Interviewer: The target is bacterial phosphonoacetate hydrolase, possibly just one domain: MTDDVTKDSNGNILADGDSVTLIKDLKVKGSGGVTLKRGTLVKNIRLTGDTDEIEANVDKVRGLVLRTEFVKKA

The starting nanobody, numbered sequentially: QVQLVESGGALVQPGGSLRLSCAASGFTFSKASMRWYRQAPGKEREWVAGMSSRSGRTSYEDSVKGRFTISRDDARNTVYLQMNSLKPEDTAVYYCNVLVEDIYWGQGTQVTVSS

The two are predicted to dock like this:
Amino acid sequence: MTDDVTKDSNGNILADGDSVTLIKDLKVKGSGGVTLKRGTLVKNIRLTGDTDEIEANVDKVRGLVLRTEFVKKA
Amino acid sequence: QVQLVESGGALVQPGGSLRLSCAASGFTFSKASMRWYRQAPGKEREWVAGMSSRSGRTSYEDSVKGRFTISRDDARNTVYLQMNSLKPEDTAVYYCNVLVEDIYWGQGTQVTVSS
């Protein structure tokens, strides 16, 4: 059985309820486009079952998915 | 360049069914996790369903579990949302979503559930 562990961009283990910050600007393209700026605090993350993704409520989007390579544990 | 085009939105009666499609281009579809969101007037856009490319896992928001099914057709670069037992509270614009380097949304397709 392979043990899947979700880690931030620095290798720190992430779990449900953790907080992270963005390590780069993420542009939102298409409908509702804004930029999520580097350093934005994202609280109360949830794991998705994919170790390279998390989800959280961000910028008036409930359940926005972020790649873990673009976040660091706060 | 990434493009997402939703279609299939319509006016349906409560209890009805509808299938939405999201045609995708500009990225390697088979390696992308695809998601459906919806936004009702005056409300925040909310996640509805997702399909992981890595694990093949599907997941659903609690209020739609058992009624909605996400699926994909890699040959057609298309993701679907089959919506059964529709309720008035399912009324919204439905958006397809992908994260490549940046976050991409389609233009949305309107679903209206009303008697």

Designer: All structures and binding outcomes here are predictions, with no experiments behind them.

Interviewer: The nanobody's Arg35 forms a salt bridge with target Glu53, and its Asp102 with target Lys29. Would you expect R35K+D102H to help?

Designer: No, predicted engagement is about the same, so the starting design remains our template. Lys35 keeps its bridge. His102 loses the other but lies against target Lys27 and Lys29, perhaps compensating.

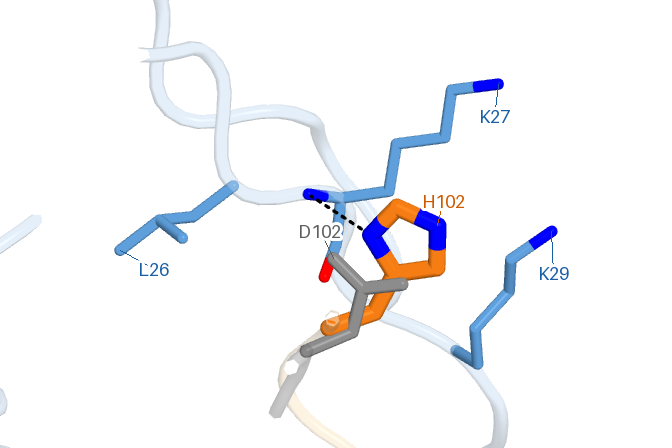
D102H near target Lys27 and Lys29, with the old side chain gray, the new one orange and target residues blue. Dashes in these pictures mark polar contacts in a single prediction; some don't hold up in repeat predictions, and the text doesn't count them.

Interviewer: Besides Asp102's bridge, Ile103 rests on target Val28 and Leu64. How would you classify D102A+I103M?

Designer: Neutral in the prediction. Met103 keeps those contacts and the backbone hydrogen bonds to target Lys27 and Lys29. Ala102 cannot form the bridge, which suggests it is dispensable.

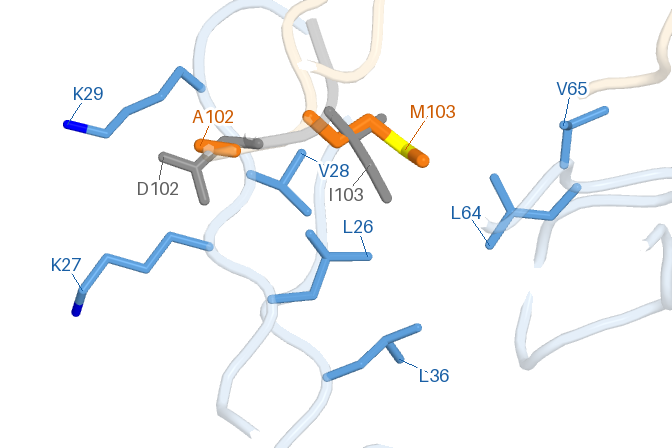
D102A+I103M near target Lys27, Val28, Lys29 and Leu64.

Interviewer: In CDR3, Leu99 contacts target Leu66 and Arg67, and Tyr104 contacts target Lys29. How does L99Q+Y104N affect the favourability of binding?

Designer: It is predicted to rise, and this candidate becomes the template. Gln99 hydrogen-bonds to target Arg67's backbone and reaches target Phe70, while Asn104 only grazes Lys29. Glutamine's amide may provide an anchor leucine cannot, though the replacements share the credit.

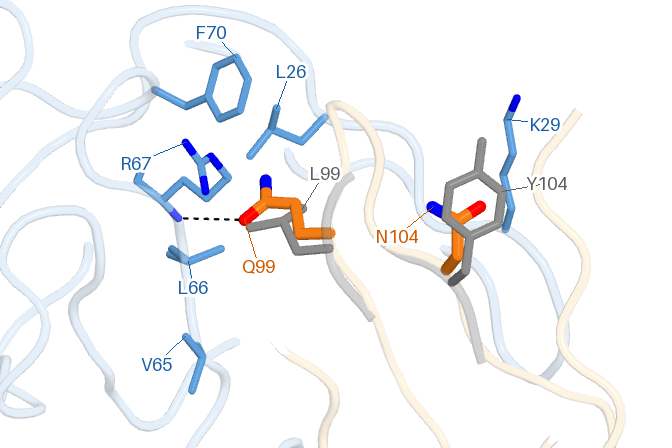
L99Q+Y104N near target Lys29, Leu66, Arg67 and Phe70.

Interviewer: Ser33 now only brushes target Asp50 and Glu53, while Ser55 hydrogen-bonds to Asp50. Should S33H+S55T help?

Designer: Modelled engagement seems unaffected. His33 gains a hydrogen bond to target Asp52 and Thr55 loses the one to Asp50, possibly an even trade.

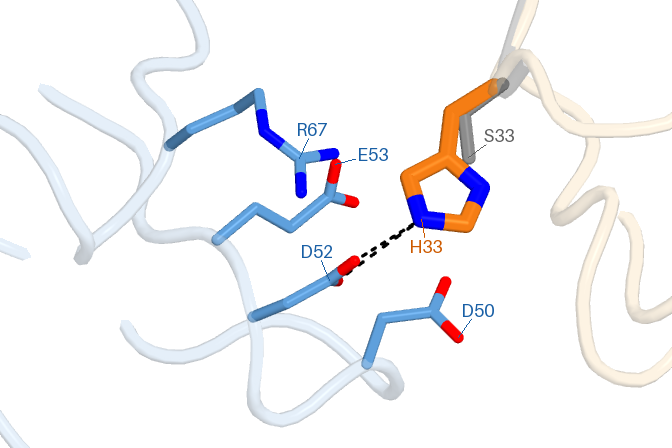
S33H near target Asp50, Asp52 and Glu53.

Interviewer: Glu101 pairs with target Lys24, and Ile103 nestles against target Leu26, Val28 and Leu64. Where does E101S+I103K fall?

Designer: Strongly affinity-reducing, by prediction. No reliable binding arrangement emerges. Losing a salt bridge while pushing a charge into a hydrophobic patch could explain that.

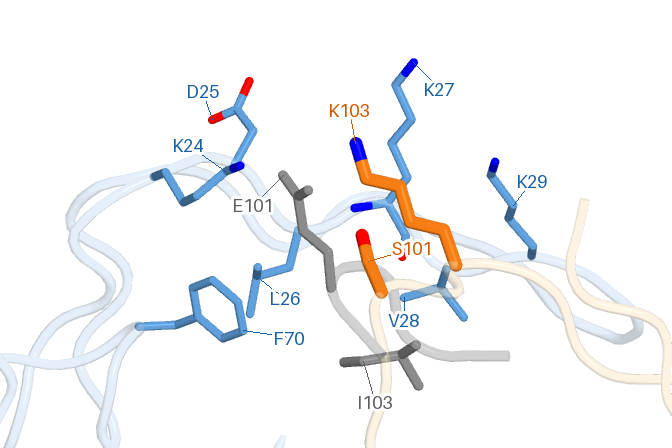
E101S+I103K laid onto the template's pose, near target Lys24, Leu26 and Val28.

Interviewer: Ser33 makes little contact, and Val100 only skims target Arg67 and Phe70. What does S33T+V100Y do to binding?

Designer: Its predicted favourability drops. Neither new residue holds a steady contact, and the salt bridges from Glu44 to target Arg62 and Glu101 to target Lys24 disappear. The effect may be indirect.

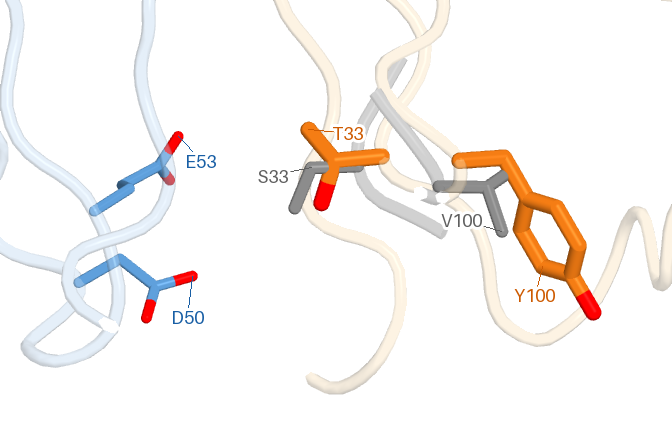
S33T+V100Y near target Asp50 and Glu53.

Interviewer: Ser52 in CDR2 hydrogen-bonds to target Asp50, and Glu101 touches target Lys24 and Phe70. Would S52D+E101H improve engagement?

Designer: No, it should hinder it. Asp52 on the nanobody is probably repelled by target Asp50 and Glu53, and His101 gives up the Lys24 bridge. Either could be responsible.

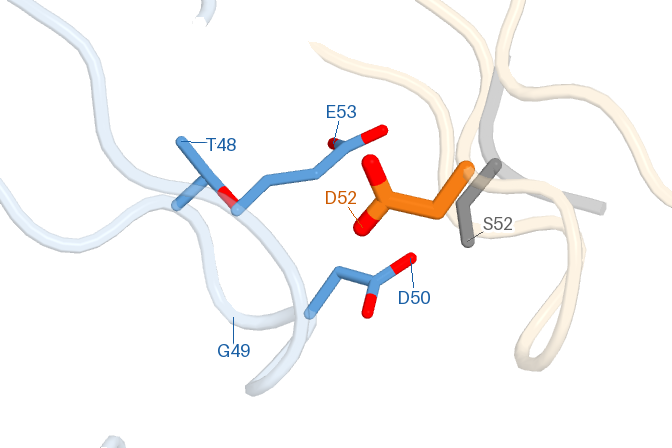
S52D near target Asp50 and Glu53.

Interviewer: Ser33 sits at the edge of that acidic patch, and Asp102 bonds to target Lys27's backbone as well as Lys29. How do you class S33Y+D102E?

Designer: As affinity-reducing in the model. Tyr33 presses against target Asp50 and Glu53, while Glu102 keeps the bridge but loses the backbone bond. A bulky ring may suit those carboxylates poorly.

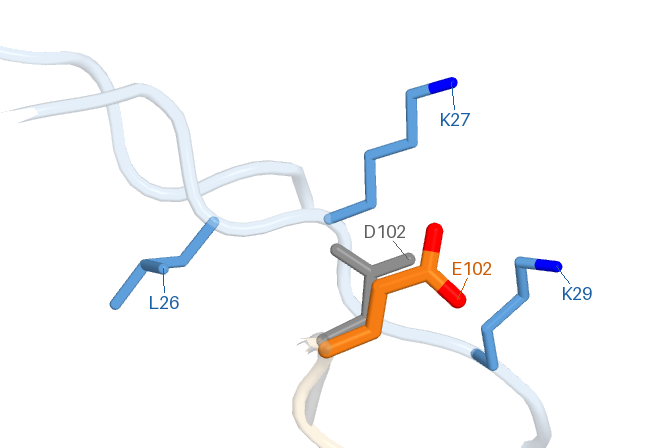
D102E near target Lys27 and Lys29.

Interviewer: Arg57 and Gln99 hydrogen-bond to the backbones of target Gly49 and Arg67, respectively. How does favourability respond to R57M+Q99K?

Designer: It is predicted to fall sharply, with no dependable pose. Methionine's side chain cannot replace arginine's bond, and Lys99 would put positive charge beside target Arg67. Both are plausible causes.

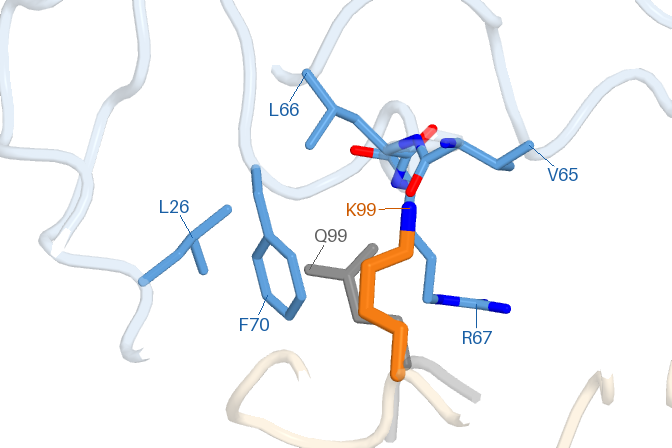
Q99K near target Leu66, Arg67 and Phe70.

Interviewer: Ser52 bonds to target Asp50, and Asp102 to target Lys27 and Lys29. Do you expect S52I+D102S to help?

Designer: No, computed engagement hardly changes. Ile52 lies against target Gly49 and Asp50, and Ser102 stays against both lysines. Close contact apparently suffices here.

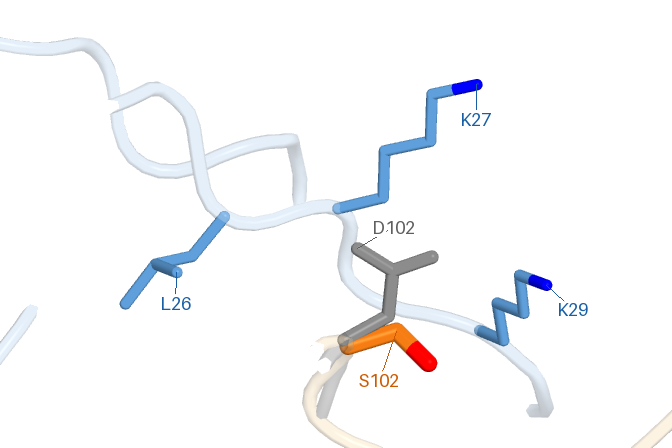
D102S near target Lys27 and Lys29.

Interviewer: Gln99 holds target Arg67 and Phe70, while Asn104 scarcely meets target Lys29. Is Q99T+N104Y enhancing, reducing or neutral?

Designer: Predicted to reduce affinity. Tyr104 regains contact with Lys29, but Thr99 bonds to target Val65's backbone instead of Arg67's and misses Phe70. Threonine may be too short.

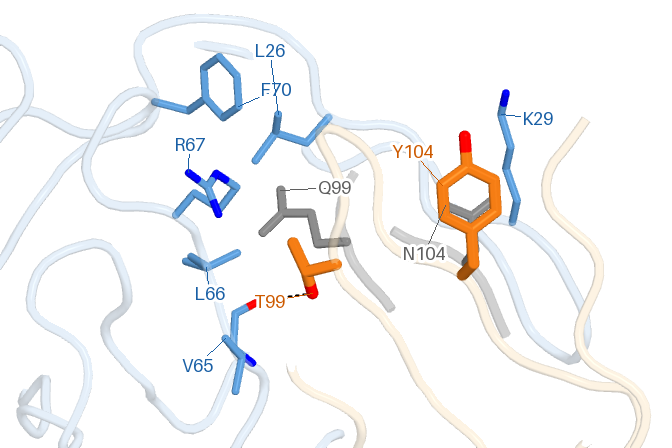
Q99T+N104Y near target Lys29, Val65, Arg67 and Phe70.

Interviewer: Gln99 and Asp102 bond to the backbones of target Arg67 and Lys27. What happens to favourability with Q99H+D102T?

Designer: It goes down in the prediction. His99 keeps its bond, but Thr102 loses both the bond and the salt bridge, and Glu101 leaves target Phe70. Serine at 102 is tolerated with the same two losses, so the cause is unclear.

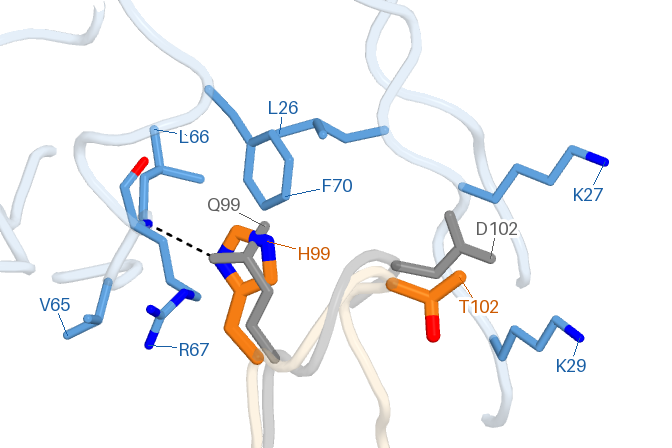
Q99H+D102T near target Lys27, Lys29, Arg67 and Phe70.

Interviewer: Again take Gln99, on target Arg67 and Phe70, and Asn104, near target Lys29. Would Q99P+N104Y help?

Designer: No, it should weaken engagement. Tyr104 meets Lys29, but Pro99 touches only target Val65. Proline cannot donate a hydrogen bond and may distort the loop.

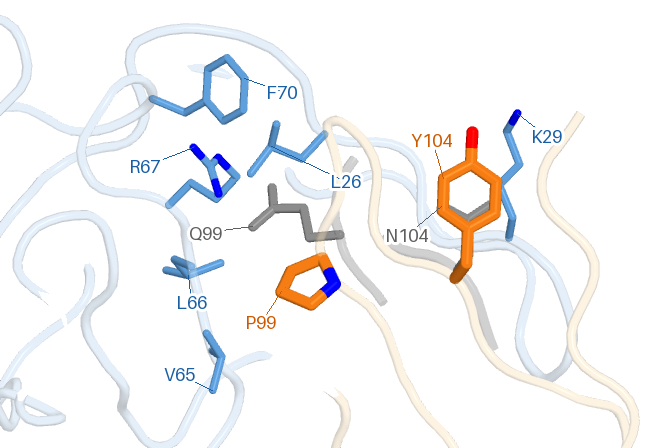
Q99P+N104Y near target Lys29, Val65, Arg67 and Phe70.

Interviewer: Arg57 bonds to target Gly49, and Ile103 covers target Leu26, Val28 and Leu64. What class is R57H+I103D?

Designer: Severely affinity-reducing, as modelled, with no convincing complex. Burying aspartate among hydrophobic side chains is probably costly, although Arg57 changes too.

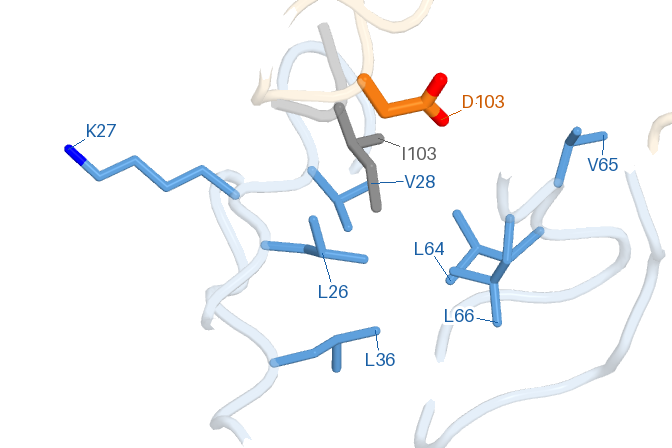
I103D near target Leu26, Val28 and Leu64.

Interviewer: Arg54 hydrogen-bonds to target Thr51, and Asp102 engages target Lys27 and Lys29. How does R54S+D102E affect favourability?

Designer: It is essentially unchanged in the prediction. Ser54 just brushes target Asp50, and Glu102 keeps the Lys29 bridge. That suggests Arg54 is expendable, and points toward Tyr33 in the earlier S33Y+D102E result.

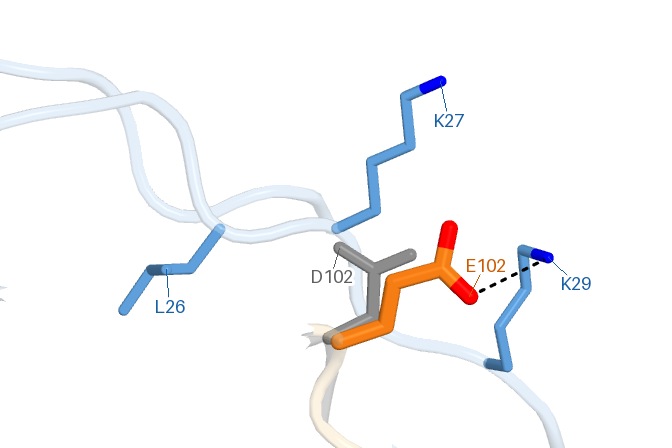
D102E near target Lys27 and Lys29.

Interviewer: Arg35 still pairs with target Glu53, and Asp102 with target Lys29. Would R35K+D102H help on the current template?

Designer: Yes, it should, and this candidate becomes the template. Lys35 keeps the bridge and its contact with target Val65. His102 loses its bridge but keeps the bond to target Lys27's backbone. The contacts don't explain the gain, but the pair's earlier neutral result suggests background matters.

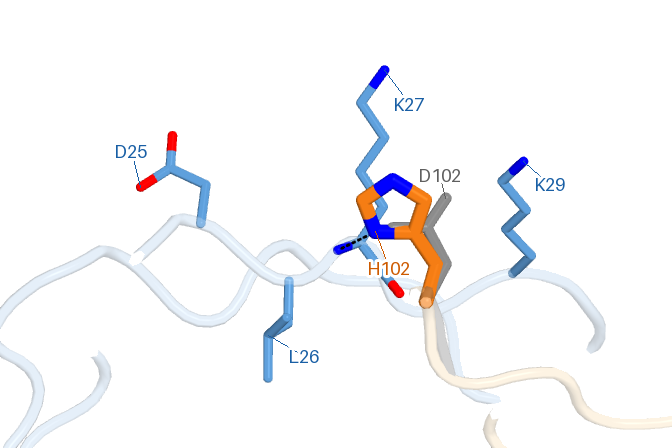
D102H near target Lys27 and Lys29.

Interviewer: Lys35 touches target Glu53 and Val65, while Asn104 barely reaches target Lys29. How would you label K35I+N104Y?

Designer: Affinity-reducing, by prediction. Ile35 keeps the Val65 contact but cannot pair with Glu53, a likely cost. Tyr104 meets Lys29, yet appears in all three weaker candidates that restore it, so it may contribute.

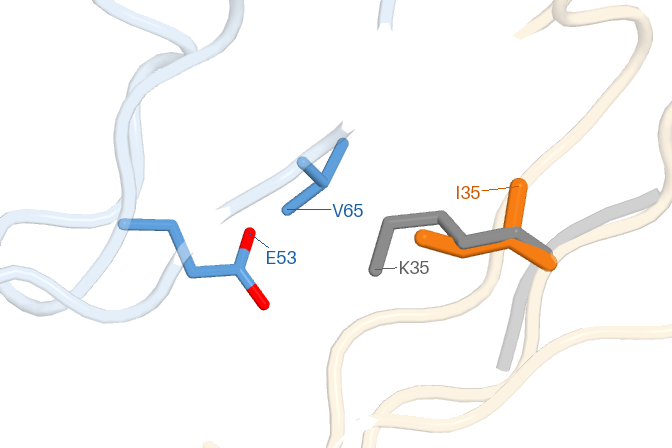
K35I near target Glu53 and Val65.

Interviewer: Glu101 contacts target Lys24 and Phe70, and Asn104 remains on the fringe of target Lys29. What about favourability with E101V+N104Q?

Designer: The prediction is a steep fall, with no trustworthy pose. Every candidate replacing Glu101 does worse, suggesting its charge matters, though each carries a second replacement.

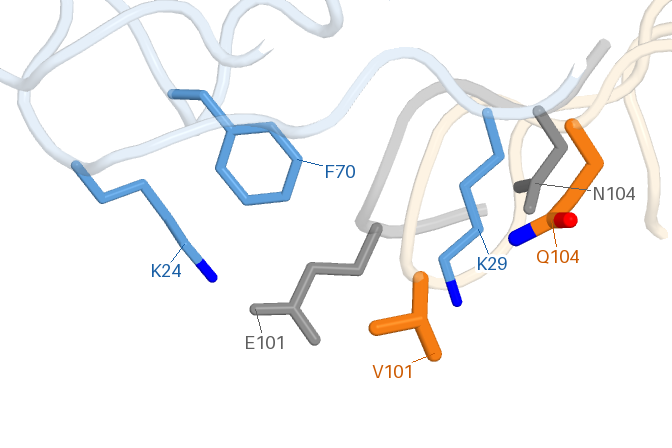
E101V+N104Q near target Lys24, Lys29 and Phe70.

Interviewer: Ile103 leans on target Val28 and Leu64, and Asn104 grazes target Lys29. Should I103V+N104S help?

Designer: No, it should hinder engagement. Val103 keeps the backbone bonds but no longer reaches Leu64, while Ser104 stays marginal. The shorter side chain probably underfills the patch.

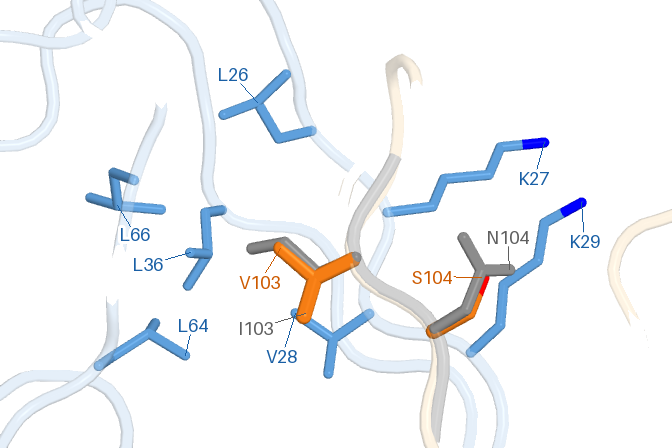
I103V+N104S near target Val28, Lys29 and Leu64.

Interviewer: Which design comes out best?

Designer: The one carrying R35K+L99Q+D102H+Y104N. It is predicted to bind far better than the start, with moderate confidence in the interface: QVQLVESGGALVQPGGSLRLSCAASGFTFSKASMKWYRQAPGKEREWVAGMSSRSGRTSYEDSVKGRFTISRDDARNTVYLQMNSLKPEDTAVYYCNVQVEHINWGQGTQVTVSS

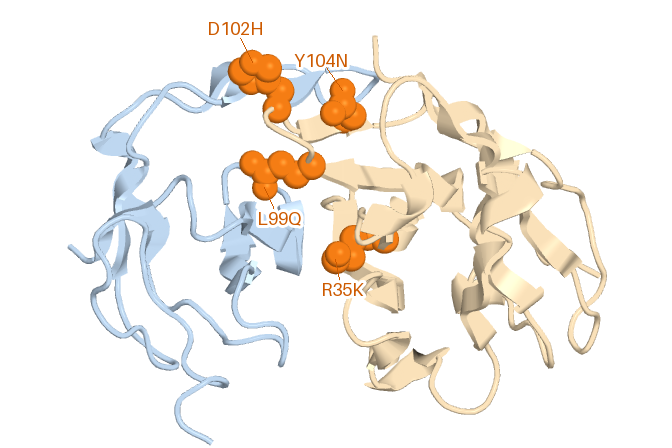
The final complex, with the target pale blue, the nanobody pale orange and changed side chains as orange spheres.

Interviewer: What does this target want from a binder?

Designer: The predictions favor backbone pairing along two target strands: nanobody Ile103 and Trp105 with the Lys27 to Lys29 stretch, and framework Arg45 and Trp47 with target Arg62. Tyr37 adds hydrogen bonds to target Gly63 and Val65, although these framework positions go untested.

For side chains, they favor a hydrophobic residue at 103 long enough to reach target Leu64, glutamine at 99 for target Arg67 and Phe70, glutamate at 101 for target Lys24, and a positive charge at 35 for target Glu53. Position 102 is fairly tolerant, and the best design has histidine there with asparagine at 104.

They disfavor charge at 103, an acid at 52, lysine or proline at 99, and losing the salt bridges at 35 or 101. Because replacements come in pairs, each preference remains an inference.